Editing a minibinder against an SMI1/KNR4 family protein

The target is an SMI1/KNR4 family protein from Hyphomicrobiales.

Target sequence: MNTALGKHAGDLVKLLASKNGFYAFEAALHVFPSESKGNEIGLEDWNSKEGWVKDFEGMASNLFFFAEDIFGSQFCISGNGISVFDPETGNCELLCQNIESWAEIILEDFRVLTGFPLAHSWQRMHGKIRPGTRLIPKVPFVAGGEFAVENLFAIDSVAGMKQRANLAKQIRLLPDGAKIQFKIVD

Starting binder sequence: MSRIITLSYEFEDTGDSVTITYDADDYDIDVDYDSDDDDVKIIVIKFRGGVAAKVKDKNDNLLARVFVDYDPDGPVIVLEDANGNELARARER

Co-folded model of the target and the binder:
């Protein structure tokens, strides 16, 4: 068992028992199902050491990822509670104490915490995103990319995490205060 | 040149007023709430380009909430009452 689950395992089971995997807020929030079925990735496969987690080279260690926002930021169980893992940087920040609090703040502030406004706007312009995809920036947010529809494109969730793991590794090697500049090639 | 959006609103039932300023370049919001009767608390939540604020009285009762929405034409300030009813909105000129 992943040690990060610990005391939170029961609460996660209760969440999944009410609805085992789902998309909410026009796909801005994705909660992973307990088991992989068909094309849908389940919690064990998503947290596999053989998947995208290994590409983060320890930055994603001791975390249990159970949900994601529209950009593929990961809501996860950590030693201190429920945290948000930023795939562009590998940084993980505490959000709240437990799954119940997480569900409450998501319902209260989904417009902030899931990226719903951009998810809604992008899909009005480009059509609904497919299950198993997220909207990631053409110019990474950490590099000054704007939170705007024009800077977003749809990508397979696993591919999107792996692509950003490469970015996170590069950022980790930079001196404090370094600026990152990217060129977008069509 | 910063992309600044301002929303001003007067609550008819209380006479309270609010002025909200959003800087779309920095994802920063400022809420100036004026109430004759009570001190208020402004709570700002900012996360990954998302911004919202809540106005509460001294007893922690919600008076209003503000969030920044996005439509195809850009960011929009939205003001809601305590029950989630939209009172006003403003977008970049």
């Amino acid at each position: 068992m992943n040690t990060a689950l610990g005391k939170h395992a029961g609460d996660l089971v209760k969440l999944l028992a009410s609805k085992n995997g789902f998309y909410a807020f026009e796909a801005a929030l994705h909660v992973f199902p307990s088991e992989s079925k068909g094309n849908e990735i389940g919690l064990e496969d998503w947290n596999s050491k053989e998947g995208w987690v290994k590409d983060f080279e320890g930055m994603a260690s001791n975390l249990f990822f159970f949900a994601e926002d529209i950009f593929g930021s990961q809501f996860c169980i950590s030693g201190n509670g429920i945290s948000v893992f930023d795939p562009e940087t590998g940084n993980c920040e505490l959000l709240c104490q437990n799954i119940e609090s997480w569900a409450e703040i998501i319902l209260e502030d989904f417009r902030v915490l899931t990226g719903f406004p951009l998810a809604h706007s992008w899909q009005r312009m480009h059509g609904k995103i497919r299950p198993g995809t997220r909207l990631i920036p053409k110019v990474p947010f950490v590099a000054g990319g704007e939170f705007a529809v024009e800077n977003l494109f749809a990508i397979d969730s696993v591919a999107g995490m792996k692509q950003r793991a490469n970015l996170a590794k590069q950022i980790r090697l930079l001196p404090d205060g370094a600026k990152i500049q990217f060129k977008i090639v069509d | 040149m910063s992309r600044i959006i301002t929303l001003s609103y007067e609550f008819e039932d209380t006479g309270d007023s609010v002025t909200i300023t959003y800087d779309a370049d920095d994802y920063d919001i400022d809420v100036d709430y004026d109430s004759d009767d009570d001190d208020v608390k402004i709570i700002v939540i900012k996360f990954r380009g998302g911004v919202a604020a809540k106005v509460k009285d001294k007893n922690d009762n919600l008076l209003a909430r503000v969030f920044v929405d996005y439509d195809p034409d850009g960011p929009v300030i939205v003001l809601e009452d305590a029950n989630g009813n939209e009172l006003a909105r403003a977008r970049e000129r």

The structures and the direction of each binding change are computed predictions, unconfirmed by measurement.

The first mutant carries R48V. The binder's R48, in a loop, hydrogen-bonds to target S73, forms a salt bridge with D86 and rests against F147. The mutant is predicted to be a severely compromised binder, so the starting design remains the running best. It has no reliable bound structure, but the short, branched valine probably cannot reach the surface that arginine covers.

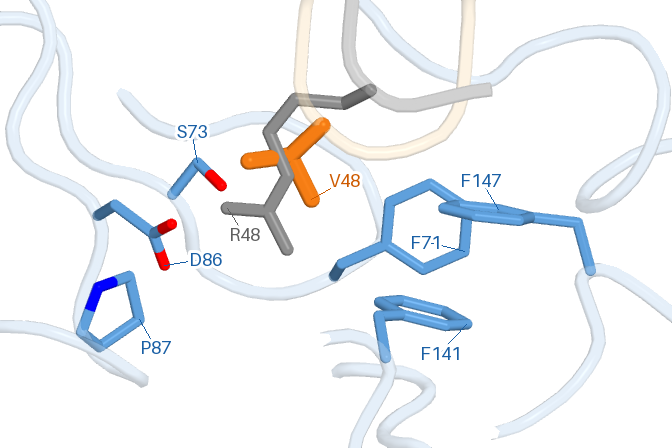
R48V near target S73, D86 and F147, with the old side chain in gray, the new one in orange and target residues in blue. The close-ups each come from a single predicted structure, whose polar contacts are dashed; the description keeps to bonds found in a majority of the models.

The next mutant combines A52I, K54M and P72F. Binder A52 grazes target V112, K54 forms salt bridges with target E108 and D109, and the loop residue P72 just reaches target R124. In models of the complex, this mutant binds far less favorably than the running best and is dropped. Its placement on the target is uncertain. Lost charge pairing at 54 and crowding at 52 are both plausible causes.

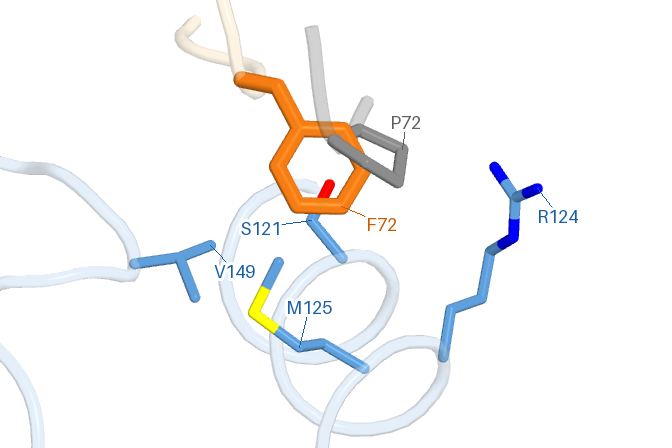
P72F beside target S121, R124 and M125.

I45T and A52G shrink side chains on the binder's fourth and fifth strands. I45 lies against target D109 and V112, while A52 only brushes V112. With these edits, predicted binding is enhanced, and the mutant becomes the running best. T45 keeps the contact with V112, and G52 still skims it. Smaller residues may let the sheet settle against this target helix, though neither edit can be credited alone.

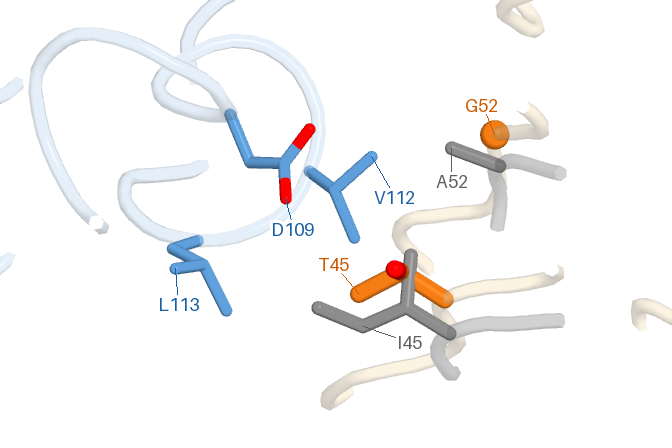
I45T and A52G facing target D109, V112 and L113.

F47M, F67Y and P72D come together. In the running best, F47 touches target V84 and L113, F67 lies against target R111, and P72 meets target M125. Predicted affinity is lower, and the edits are discarded. M47 adds target F75 and V112, Y67 hydrogen-bonds to R111, and D72 pairs with target R124. Elsewhere, binder Y27 loses its hydrogen bond to the backbone of target F147. That loss, or the missing ring at 47, may outweigh the gains.

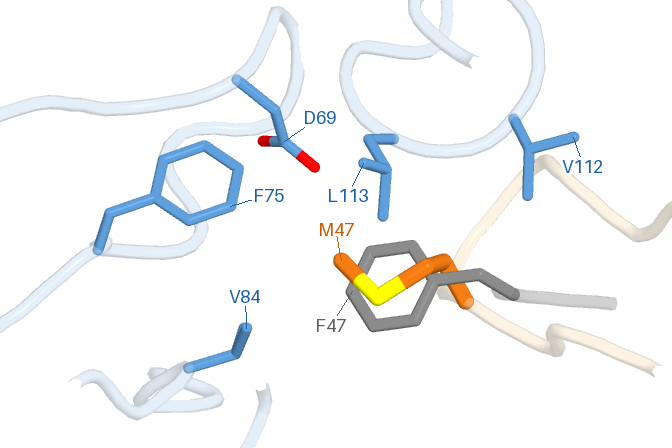
F47M among target F75, V84, V112 and L113.

Another mutant pairs D69E with P72Y. The binder's D69, on its sixth strand, has only a glancing contact with target P117, and P72 sits against target M125. This mutant is modelled as a poorer binder and is set aside. E69 finds no stable partner, while Y72 keeps the contact with M125. These small differences do not explain the decline.

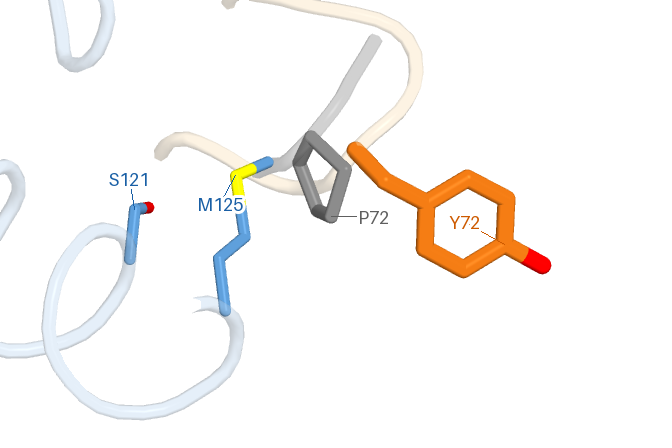
P72Y with target S121 and M125.

K56E and F67Y alter a binder lysine at the edge of target E108 and the ring that lies on target R111. In the computed complex, the mutant binds less favorably than the running best, which stands. Y67 still rests on R111, but E56 has no lasting contact, and binder K54 loses its salt bridge to target D109. A new negative charge probably suits this acidic patch poorly, although the tyrosine may contribute.

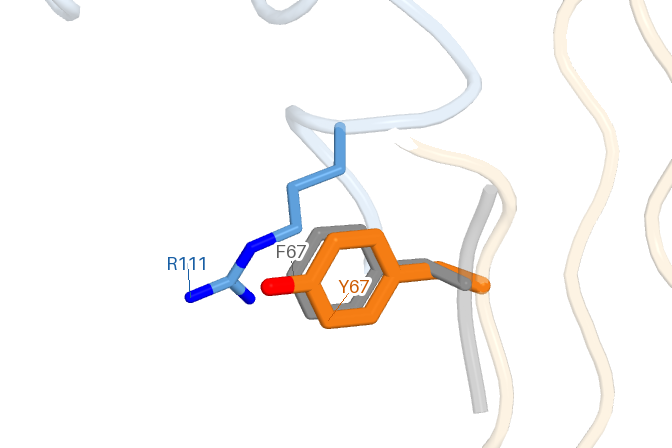
F67Y next to target R111.

T45E, F47Y and G50N lie close together on the binder. T45 contacts target V112, F47 contacts target V84 and L113, and G50 lightly touches V112. In their presence, predicted binding is greatly diminished, and none is kept. No dependable bound arrangement emerges. A possible reason is that charged and polar groups give up favorable contacts with water when pressed against this largely hydrophobic patch.

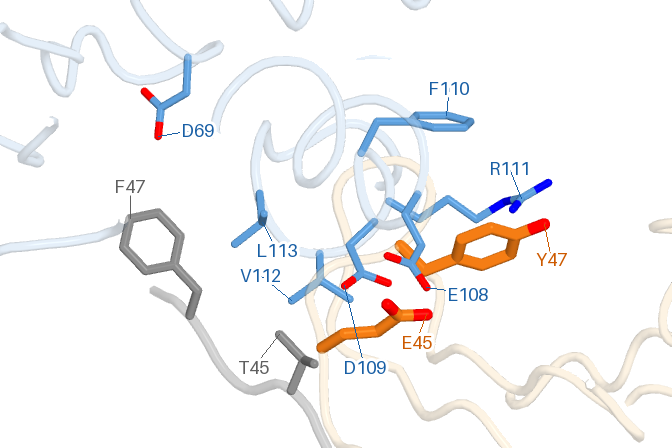
F47Y and T45E, laid onto the earlier design's pose, near target D69, D109, V112 and L113.

Y27W changes a residue on the binder's third strand that leans on target F147 and hydrogen-bonds to its backbone. Computed affinity is far lower than that of the running best, and the edit is rejected. W27 still touches F147 but lacks the hydrogen bond, and a new salt bridge from binder K56 to target E108 does not compensate. The bulky, rigid indole may fit poorly against this target loop.

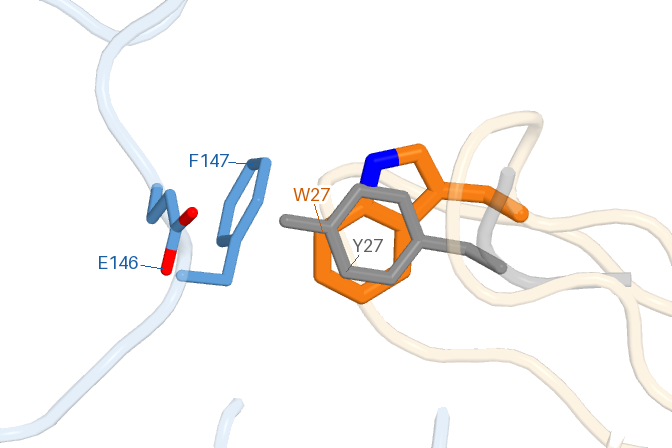
Y27W beside target E146 and F147.

The next edits are G49N, R65H and Y70R. Binder G49 grazes target F147. R65 hydrogen-bonds to the backbone of target E108 and pairs with D109, close to the like charge of R111, while Y70 covers target P117 and L118. The mutant is predicted to be a weaker binder and is not retained. N49 now rests on F147, and R70 keeps the tyrosine's partners while bonding to the F147 backbone, which binder Y27 ceases to do. H65 hardly reaches the target, so the lost polar contacts of R65 are one possible cause.

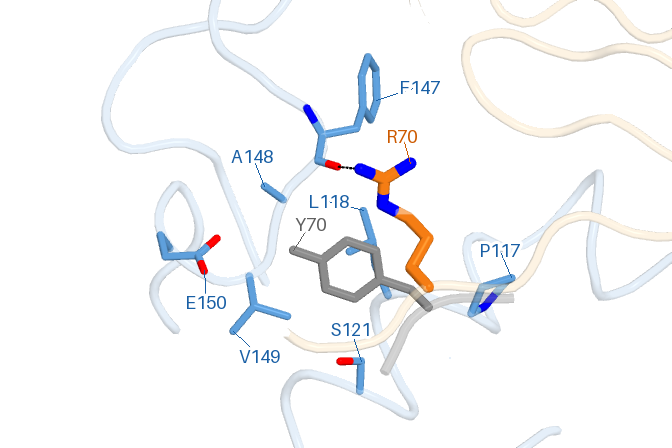
Y70R among target P117, L118, S121 and F147.

F67G removes the ring on the binder's sixth strand that lies against target R111. In the modelled complex, the mutant binds about as favorably as the running best, which keeps its place. G67 makes no persistent contact, while binder T45 gains one with target D109. The phenylalanine apparently contributes little, a reminder that a residue can touch the target without doing much to hold it.

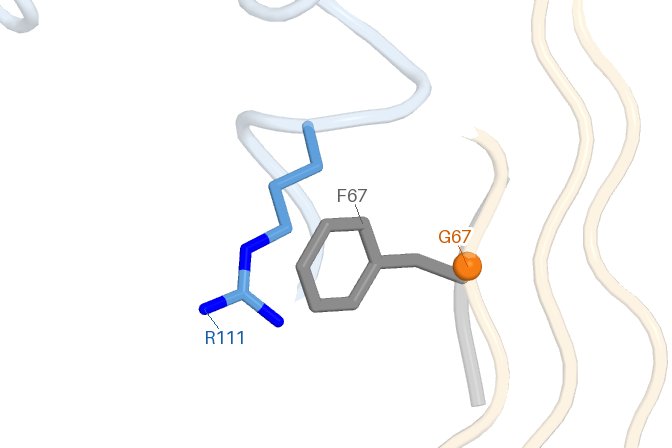
F67G opposite target R111.

F67W puts a larger ring system at the same position, where phenylalanine touches only target R111. With tryptophan present, predicted binding is enhanced, and F67W joins I45T and A52G in the running best. W67 keeps R111 and extends to target F116 and P117. The indole probably helps by covering nonpolar surface beyond the reach of the smaller ring.

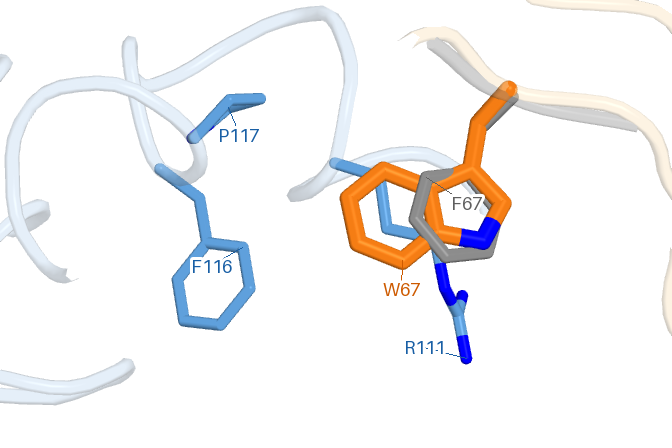
F67W with target R111, F116 and P117.

Y27K, R48M and G50R are made together. Binder Y27 touches target F147 and bonds to its backbone, R48 bonds to target S73 and lies against D86 and F147, and G50 skims target V112. Predicted affinity is higher, and all three edits pass into the running best.

K27 keeps the F147 contact without the hydrogen bond, and M48 lies along target V84 and D86. R50 forms a salt bridge with target D69, hydrogen-bonds to the backbone of V112 and L113, and nestles among F71, V112, G115 and F147. Arginine suits such a site because its long chain offers nonpolar surface and its charged tip donates hydrogen bonds. This network may offset the bonds given up at 27 and 48, but the share of each edit is unknown.

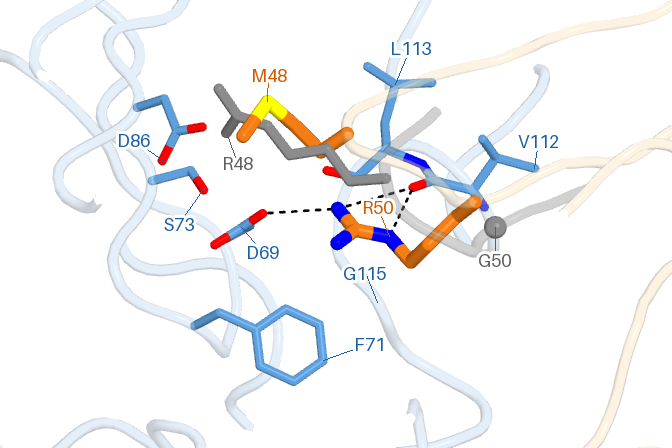
R48M and G50R among target D69, F71, D86, V112 and L113.

F47I replaces a binder ring now surrounded by target F75, V84, L95, V112 and L113. The mutant is expected to be a compromised binder, so F47 stays. I47 retains V84, V112 and L113 but misses F75 and L95. Hydrophobic character alone seems insufficient, as the side chain must also fill the pocket.

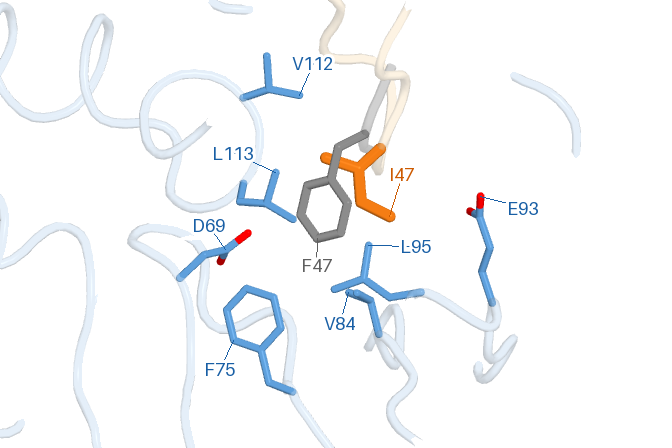
F47I surrounded by target F75, V84, L95, V112 and L113.

V68A trims a residue on the binder's sixth strand that scarcely touches target P117. In models of the complex, it binds far less favorably than the running best and is dropped. A68 has no steady partner on the target, but so small a change in contacts cannot explain the result. Valine favors β-strands and may support the binder's own fold.

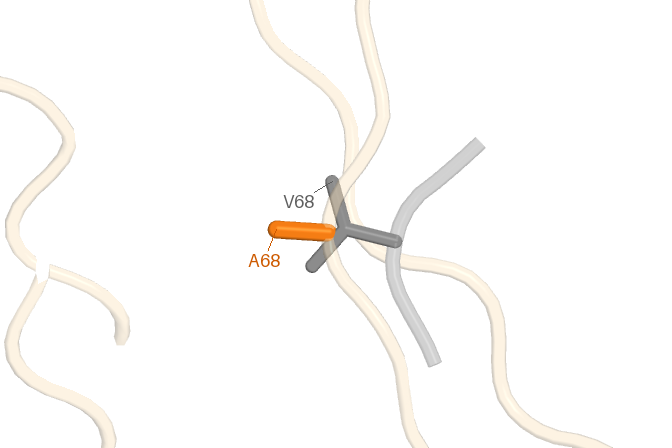
V68A, with no target residue close enough to be drawn.

R50E, K56H and P72L form the next mutant. Binder R50 holds its network around target D69, K56 now pairs with target E108, and P72 brushes target E150. With these edits, predicted binding is sharply diminished, and the running best is unchanged. E50 touches only target V112 and F147, H56 has no stable contact, and L72 meets target M125. Charge reversal at 50 is a likely contributor, since glutamate can neither pair with D69 nor donate hydrogen bonds to the backbone, but it is not tested alone.

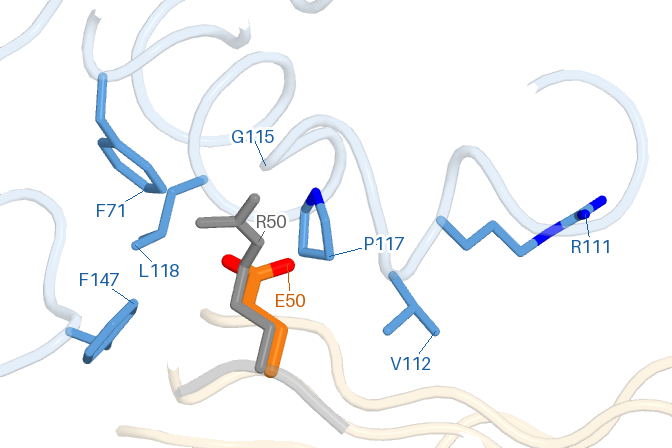
R50E near target F71, V112, G115 and F147.

G52I adds a branched side chain where the binder's glycine just grazes target V112. Computed affinity is far lower than that of the running best, so glycine is kept. I52 presses on V112, but binder T45 loses its hydrogen bond to target D109 and its contact with both D109 and V112. Isoleucine probably acts as a wedge between the binder's sheet and the target helix.

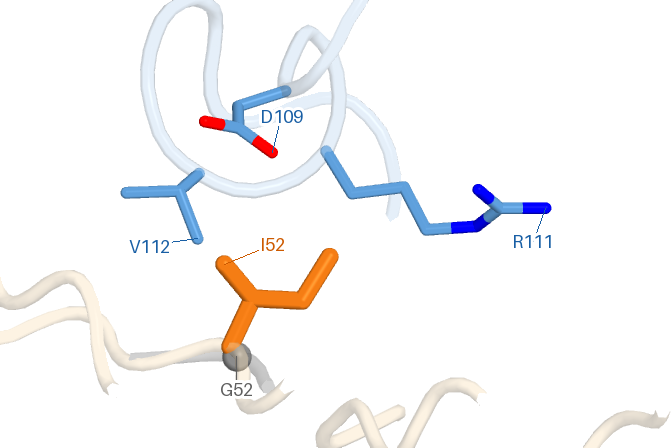
G52I facing target D109, R111 and V112.

M48I edits the binder loop residue that lies along target V84 and D86. The mutant is modelled as a weaker binder and is discarded. I48 makes only glancing contacts with target S73, V84, D86 and F147. Together with R48V, this suggests that the position needs a long, flexible side chain and tolerates branching near the backbone poorly.

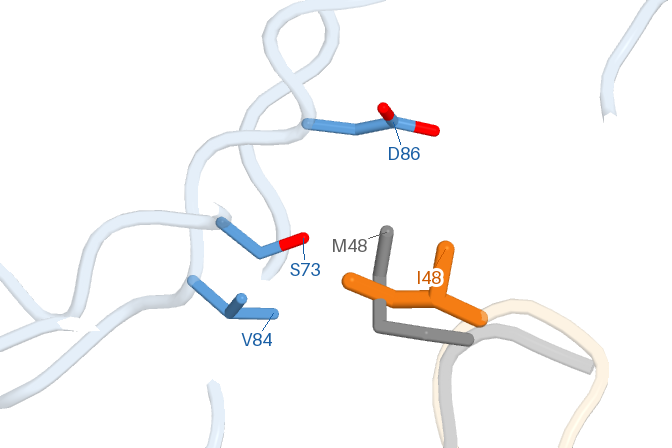
M48I beside target S73, V84 and D86.

Y70K replaces a binder tyrosine that rests on target P117, L118 and F147 and makes a backbone hydrogen bond to S121. In the computed complex, the mutant binds far less favorably than the running best and is rejected. K70 only brushes L118, S121 and F147, and binder R3 loses its salt bridge to target E146. A slender lysine probably cannot replace the ring's broad, flat face.

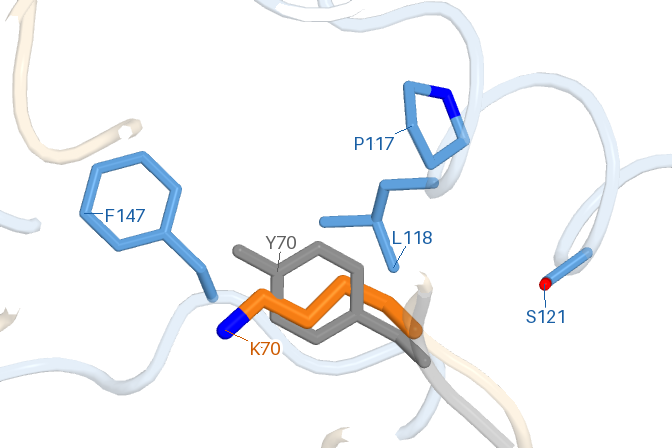
Y70K with target P117, L118, S121 and F147.

The best design overall carries Y27K, I45T, R48M, G50R, A52G and F67W. It is predicted to bind far better than the starting design, and its interface is modelled with confidence.

Final binder sequence: MSRIITLSYEFEDTGDSVTITYDADDKDIDVDYDSDDDDVKIIVTKFMGRVGAKVKDKNDNLLARVWVDYDPDGPVIVLEDANGNELARARER

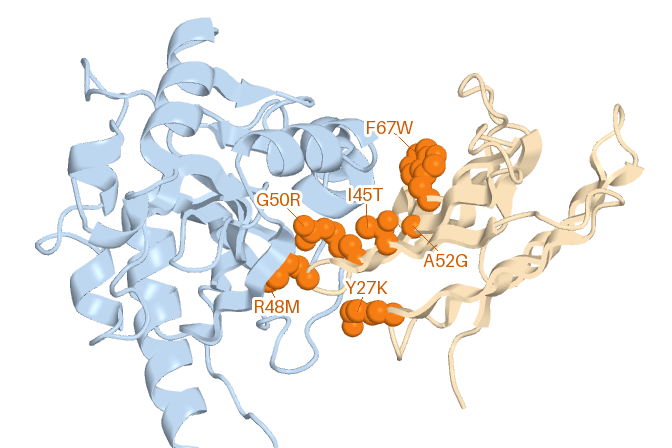
The whole final complex, with the target in pale blue, the binder in pale orange and side chains that differ from the start as orange spheres.

Against this target, the predictions favor well-fitted aromatic side chains. Binder F47 fills the hydrophobic pocket lined by target F75, V84, L95, V112 and L113, Y70 covers target P117, L118 and F147, and W67 spans target R111 and P117. They also favor a long, flexible residue at binder position 48 and small residues facing target V112, with threonine at 45 and glycine at 52.

Around these contacts, the favored design answers the target's acidic residues with positive charge. Binder R50, introduced alongside K27 and M48, reaches target D69 and nearby backbone, while binder K54, K56 and R65 engage target E108 and D109. The predictions argue against bulk at binder position 52, tryptophan at 27, valine or isoleucine at 48, loss of the rings at 47 and 70, and trimming of V68. Glutamate at 45, 50 or 56 also looks unfavorable, although each appears only in combination with other edits.